A minibinder against the bifunctional protein GlmU

The target was the bifunctional protein GlmU from Pseudomonadota.

Target sequence: MAAHAYLRGGVVLCPGATVGPGCEIKTSIVGPGSRLAHFNFVGDSVLGADVNLEAGAILANHWNERADKAIRLHVAGEVLLPGLDKLGALLGDGVRVGANAVLSPGTVLAAGTVVPRLGLVEQDRP

Starting binder sequence: QSIRFYINKKGQFKWIKKVIRILRLLRKSGKGKFGRLVREIARPVKEVYRRLFADDDEDDEEFELSEEELEFLFFVDD

Predicted starting complex, target first:
Amino acid sequence: MAAHAYLRGGVVLCPGATVGPGCEIKTSIVGPGSRLAHFNFVGDSVLGADVNLEAGAILANHWNERADKAIRLHVAGEVLLPGLDKLGALLGDGVRVGANAVLSPGTVLAAGTVVPRLGLVEQDRP
Amino acid sequence: QSIRFYINKKGQFKWIKKVIRILRLLRKSGKGKFGRLVREIARPVKEVYRRLFADDDEDDEEFELSEEELEFLFFVDD
Repeated sequence: MAAHAYLRGGVVLCPGATVGPGCEIKTSIVGPGSRLAHFNFVGDSVLGADVNLEAGAILANHWNERADKAIRLHVAGEVLLPGLDKLGALLGDGVRVGANAVLSPGTVLAAGTVVPRLGLVEQDRP
Repeated sequence: QSIRFYINKKGQFKWIKKVIRILRLLRKSGKGKFGRLVREIARPVKEVYRRLFADDDEDDEEFELSEEELEFLFFVDD
């Protein structure tokens, strides 16, 4: 774990997981071999194995701009209601999230998905 | 290397229970399309449970998963 990392809530780093400088991790599980490069925020999330978050990627966990804070998951054309007001991302094995990309609250990505740098993932659109 | 845990065993347990709930929702709706994702996410959750809560020298009855939660978590790899 690199200097200036801040871990809070119930955080688990699985074997081989690495956390670079300036990262903040809240209430999350980081799967085996996964790497957080620099200045990432990861909250209320579960990362699978060998996930790579490039510098500045953010896994948002709260709908700041919405009046209704309920998290909705959009999976296989269905909307699922977990009953949570905070939920980051569920990332399958080998997911890569590019520099300064943002995953909106409740993002679910299948194994091997690549999010480009500066990309916005917003699966739950009004 | 071994699993490293930072702060709040109770918070970690609460998060595991929420994750199991989410994974059950995904499997229920999944039409078979999310079996791999559910297994991939469940894998680290199983490891956390085994390391933090299952092999416990303390009286941590508050950190026990229900029979349904255990059945789901440990059968998701089938």

All structures and binding effects here were computed, not measured, and could be mistaken.

The first candidate carried R21E and V48L, which the model said greatly weakened binding. In the binder's first helix, R21 had hydrogen-bonded to the backbone of target P82, whereas glutamate found no lasting partner. In the second helix, L48 met target V12 and I29 just as valine had. The lost bond or crowding by the longer leucine may have been responsible.

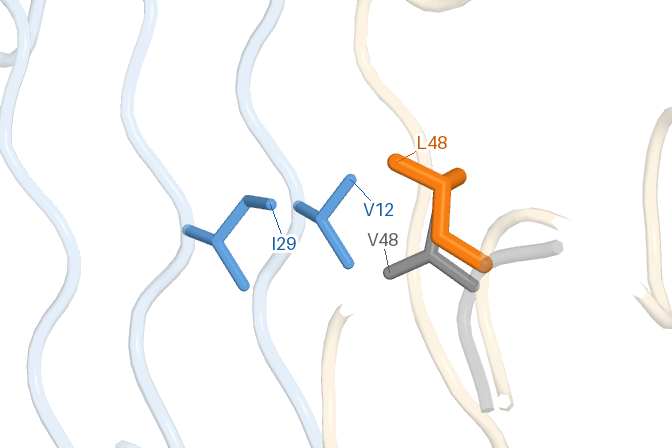
V48L beside target V12 and I29, with the old side chain gray, the new one orange and target residues blue. Each close-up shows one of several predicted models, with close polar atoms joined by dashes; the text follows the consensus of the predictions, so the two can differ.

For Y6F with E40Q, the predicted effect on binding was favorable. On the binder's strand, Y6 had touched target M1, L7 and L13 and paired with the V11 backbone; F6 lay against V12 instead. In the second helix, Q40 kept glutamate's hydrogen bond to the backbone of target D93 without placing a negative charge beside that aspartate. Relief of repulsion was a plausible reason, though neither edit was tested alone. Both were carried forward.

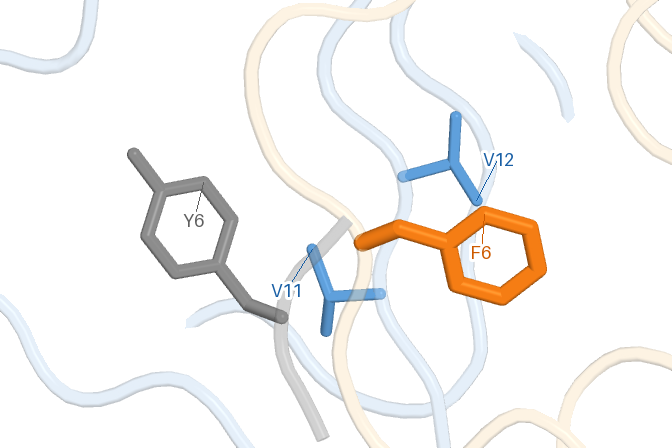
Y6F with target V11 and V12, the old binder laid onto the new pose.

The R21E and L37A variant was dropped, being predicted to bind worse than the best design so far. Glutamate again gave up the bond to target P82. Binder position 37, in the second helix, only grazed the target around G92 and L109 as either leucine or alanine. The recurrence of R21E in a setback suggested that the arginine was useful.

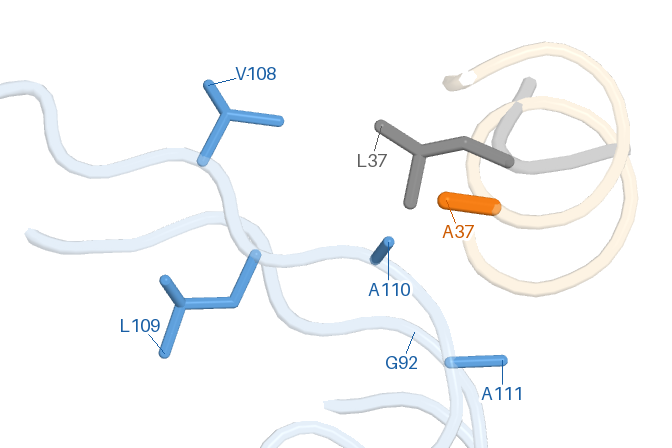
L37A near target G92, V108, L109, A110 and A111.

In the model, S2Y and I7W appeared to leave the binder worse at binding. Position 2, near the binder's amino terminus, remained peripheral. In the loop after the strand, I7 had touched target L7 and paired with the V11 backbone, but tryptophan made no persistent contact. Its bulk may have suited this loop poorly.

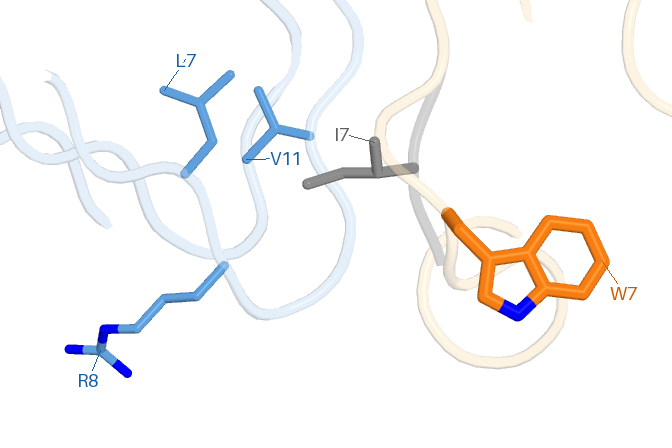
I7W near target L7, R8 and V11.

Given S2K and S29A, the next candidate was expected to fall short of the best design so far. K2 merely brushed target P15, and A29, in the first helix, rested on target L80 as serine had. Some backbone pairing with target V11 and L13 disappeared, but the contacts at the edited positions did not explain the result.

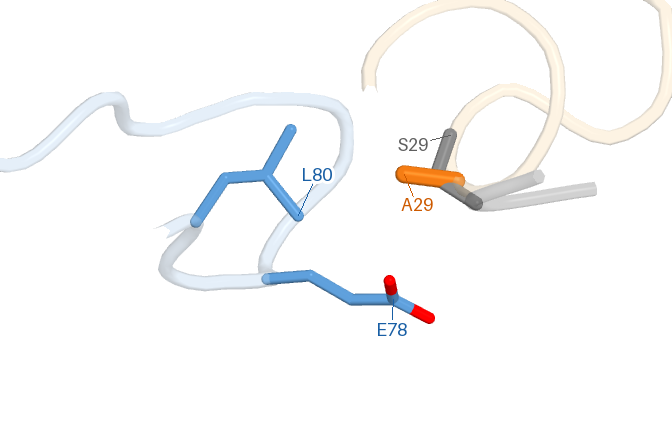
S29A beside target E78 and L80.

With F6Y and I7F, the binder was predicted to hold the target less tightly. Y6 left target V12 for L7, V11 and L13 and paired with the V11 backbone. F7 kept isoleucine's contact with L7 but not its bond to V11. Contacts were largely traded between neighbors, leaving the cause unclear, although a large ring at position 7 had again accompanied a loss.

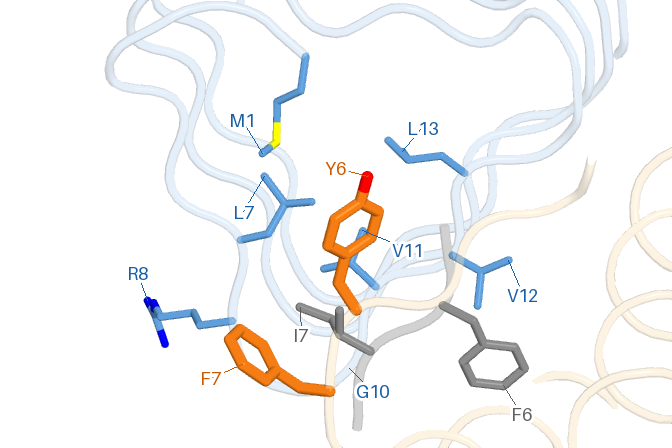
F6Y and I7F with target M1, L7, R8 and G10 through L13.

The model said F6R and R21Y weakened the interface. R6 exchanged phenylalanine's contact with target V12 for contact with L7 and a hydrogen bond to its backbone. Y21 lay against target P82 without arginine's hydrogen bond. Either the charge introduced near a hydrophobic surface or the missing bond could have been costly.

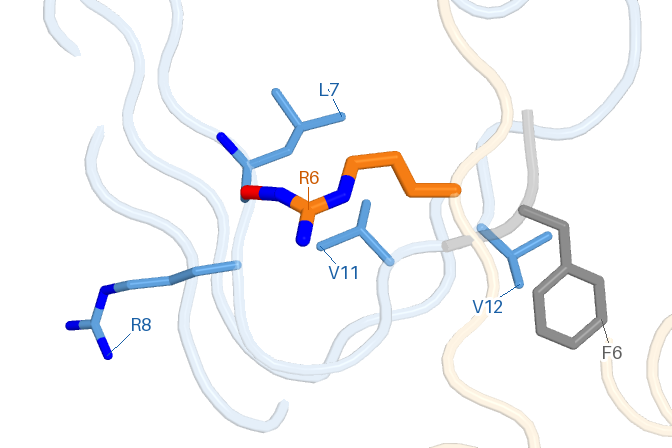
F6R with target L7, R8, V11 and V12.

For R4T with V48Y, the computed effect was strongly unfavorable. R4, on the binder's strand, had paired with the backbone of target L13, while threonine only skimmed V11 through L13. Y48 still met target V12 and I29. Strand pairing may have suffered, and tyrosine, like leucine before it, may have been too large for position 48.

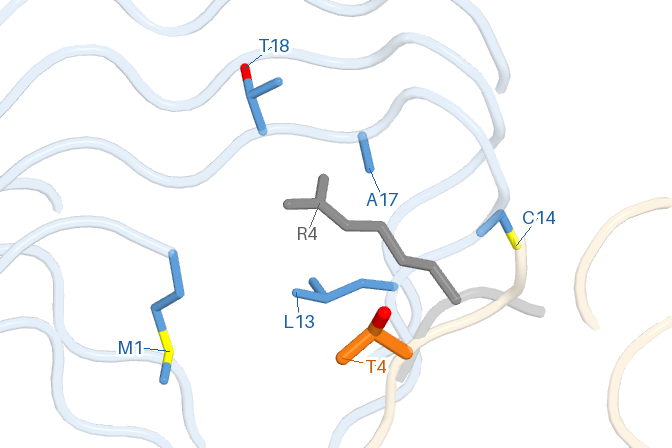
R4T near target M1, L13, C14, A17 and T18.

The I22M and L26V variant, altered twice in the first helix, was set aside with a much poorer binding prediction. M22 kept isoleucine's contact with target L87 and also reached L84. V26 retained target V75 but lost leucine's reach to L80. Both replacements were hydrophobic, so this patch seemed to depend on side-chain shape and length as well.

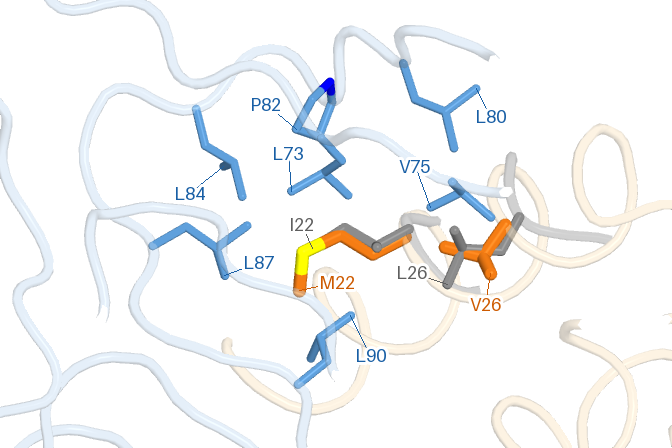
I22M and L26V among target L73, V75, L80, P82, L84, L87 and L90.

F6W and P44A appeared to make a poorer binder in the model. W6 lay on target V12 as phenylalanine had. In the second helix, P44 had rested against target I29, which alanine scarcely reached. Losing that small nonpolar contact, or proline's influence on the helix, might have mattered, though the tryptophan could not be excluded.

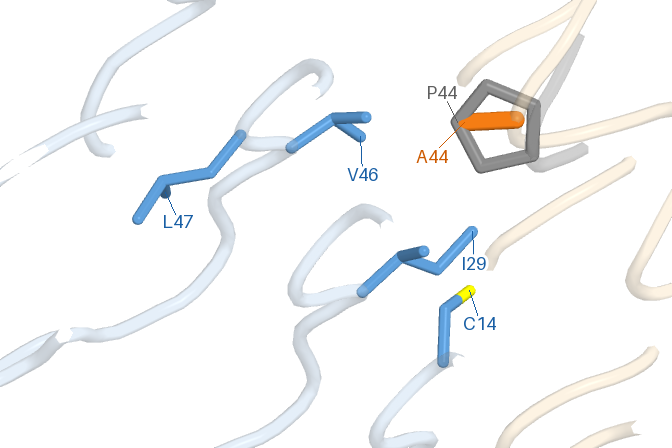
P44A near target C14, I29, V46 and L47.

Given K18E and V48F, binding was expected to fall far below that of the best design so far. K18, in the first helix, had leaned on target L84; the shorter glutamate hardly did. F48 touched target V12 but lost I29. Every enlargement of V48 had accompanied a large loss, suggesting limited room there, although each came with another edit.

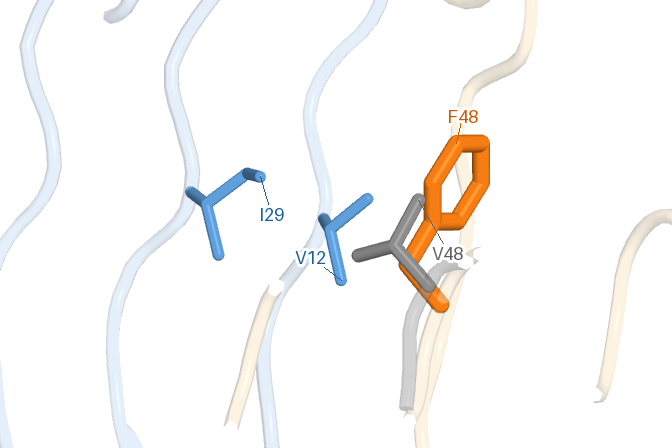
V48F beside target V12 and I29.

The F5K and Q40M variant was predicted to bind far less tightly. Binder F5 had touched target L13 and paired with its backbone, and Q40 had hydrogen-bonded to the D93 backbone. The variant could not be placed reliably, so its contacts were unknown. In chemical terms, lysine brought charge to a nonpolar contact, and methionine lacked glutamine's hydrogen-bonding amide.

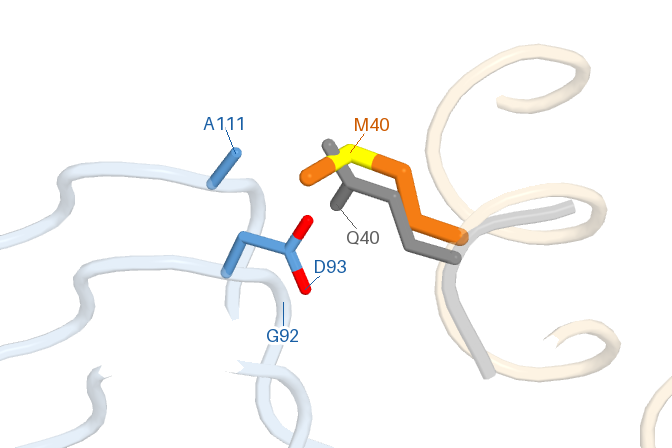
Q40M near target G92, D93 and A111.

The model said R36F and Q40K severely weakened the interface, and again gave no trustworthy placement. R36, in the second helix, had only brushed target A111. Lysine at 40 might have seemed a natural partner for target D93, but opposite charge did not rescue this pair. Glutamine's particular bonding geometry may have mattered more.

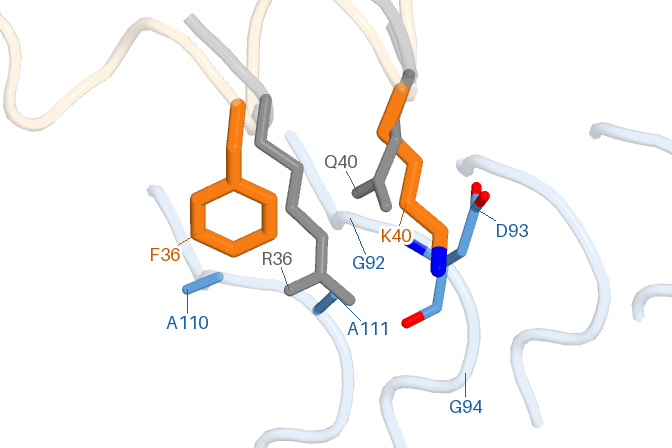
Q40K and R36F near target G92, D93, G94, A110 and A111, the variant laid onto the earlier design's pose.

For I22V with L26D, the predicted effect was highly unfavorable. The binder shifted on the target, and V22 met target L80 instead of L87. D26 lost leucine's contacts with V75 and L80 and gained no stable replacement. A carboxylate probably suited these hydrocarbon side chains poorly, and the shorter valine may have added to the loss.

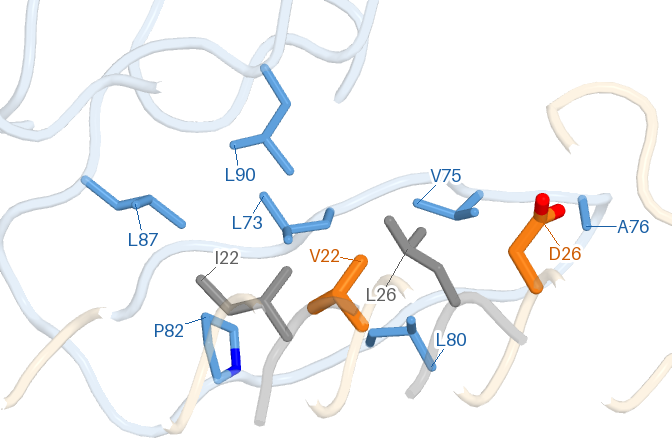
I22V and L26D among target L73, V75, A76, L80, P82, L87 and L90.

The I7G and G11I variant was kept, being predicted to bind better than the best design so far. G7 gave up isoleucine's contacts with target L7 and V11. In the first helix, G11 had made no lasting contact, whereas I11 lay against target G9 and T27. The strand rearranged, bringing binder F5 onto V12 and F6 onto L7. The new nonpolar contact, perhaps helped by a more flexible loop, could explain the gain. Evidently the contacts of I7 were not essential.

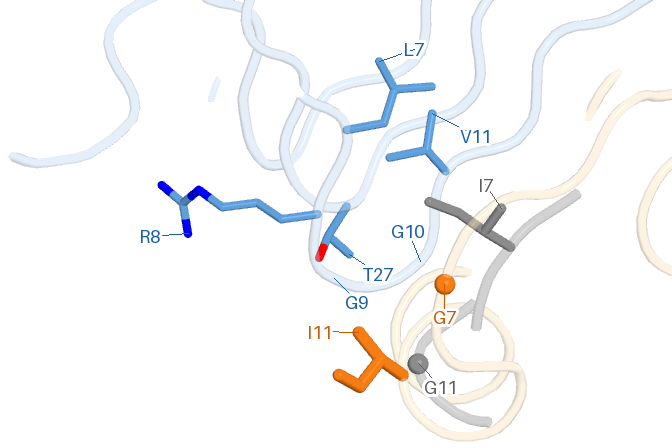
I7G and G11I with target L7 through V11 and T27.

On this new background, S29A and L37F appeared to leave modelled binding about the same. A29 stayed on target L80 but lost a hydrogen bond that serine now made to E78. F37 settled against target L90, G92 and V108, a region leucine had only skimmed. The effects may have offset each other, or both may have been small. Neither edit was retained.

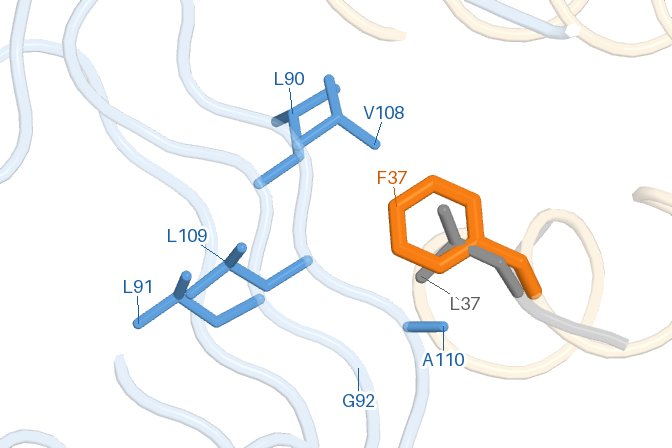
L37F beside target L90, L91, G92, V108, L109 and A110.

Given F6Y and V45K, the candidate was expected to fall far short of the best design so far, and it had no dependable placement. Binder F6 had touched target L7 and L13 and paired with the V11 backbone, while V45, in the second helix, had lightly met I29. Tyrosine at 6 had allowed a defined complex before, so suspicion fell more on the lysine introduced near a hydrophobic surface.

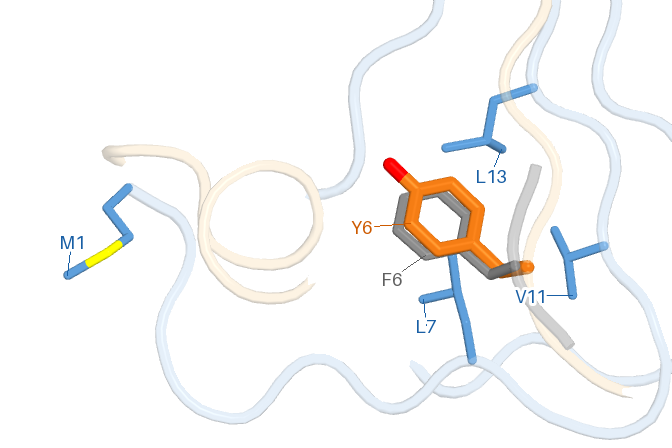
F6Y with target M1, L7, V11 and L13.

The best design overall carried Y6F, I7G, G11I and E40Q. It was predicted to bind far better than the start, with a confidently modelled interface.

Final binder sequence: QSIRFFGNKKIQFKWIKKVIRILRLLRKSGKGKFGRLVRQIARPVKEVYRRLFADDDEDDEEFELSEEELEFLFFVDD

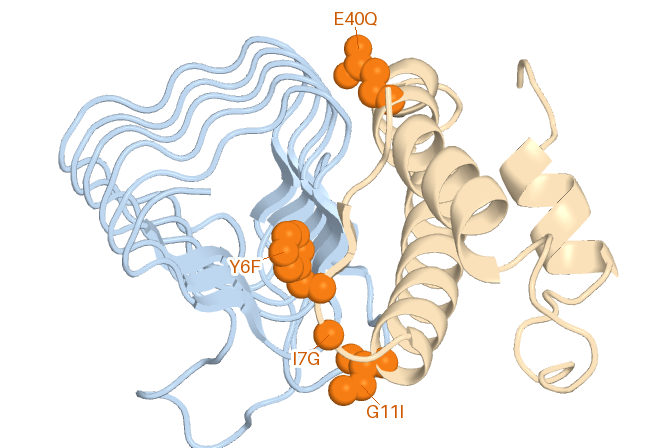
The whole final complex, with the target pale blue, the binder pale orange and side chains that differ from the start as orange spheres.

The predictions favored a binder whose strand paired with the backbone of target V11 and L13 through F6 and R4, with the rings of F5 and F6 covering target V12, L7 and L13. In the first helix, they favored nonpolar side chains: I11 against target G9 and T27, I22 against L87 and L26 against L80. Binder W15, never edited, spanned target T27, I29, D44 through V46 and L87. In the second helix, they favored a compact V48 against target V12 and I29, and a neutral, hydrogen-bonding Q40 at target D93, which also formed a salt bridge with binder R43.

Because edits came in pairs, these preferences remained inferences. The predictions argued against enlarging V48, shortening L26, replacing R21, putting large rings at position 7, placing an acid beside target D93, and introducing charge at the binder's nonpolar positions 5, 6, 26 and 45.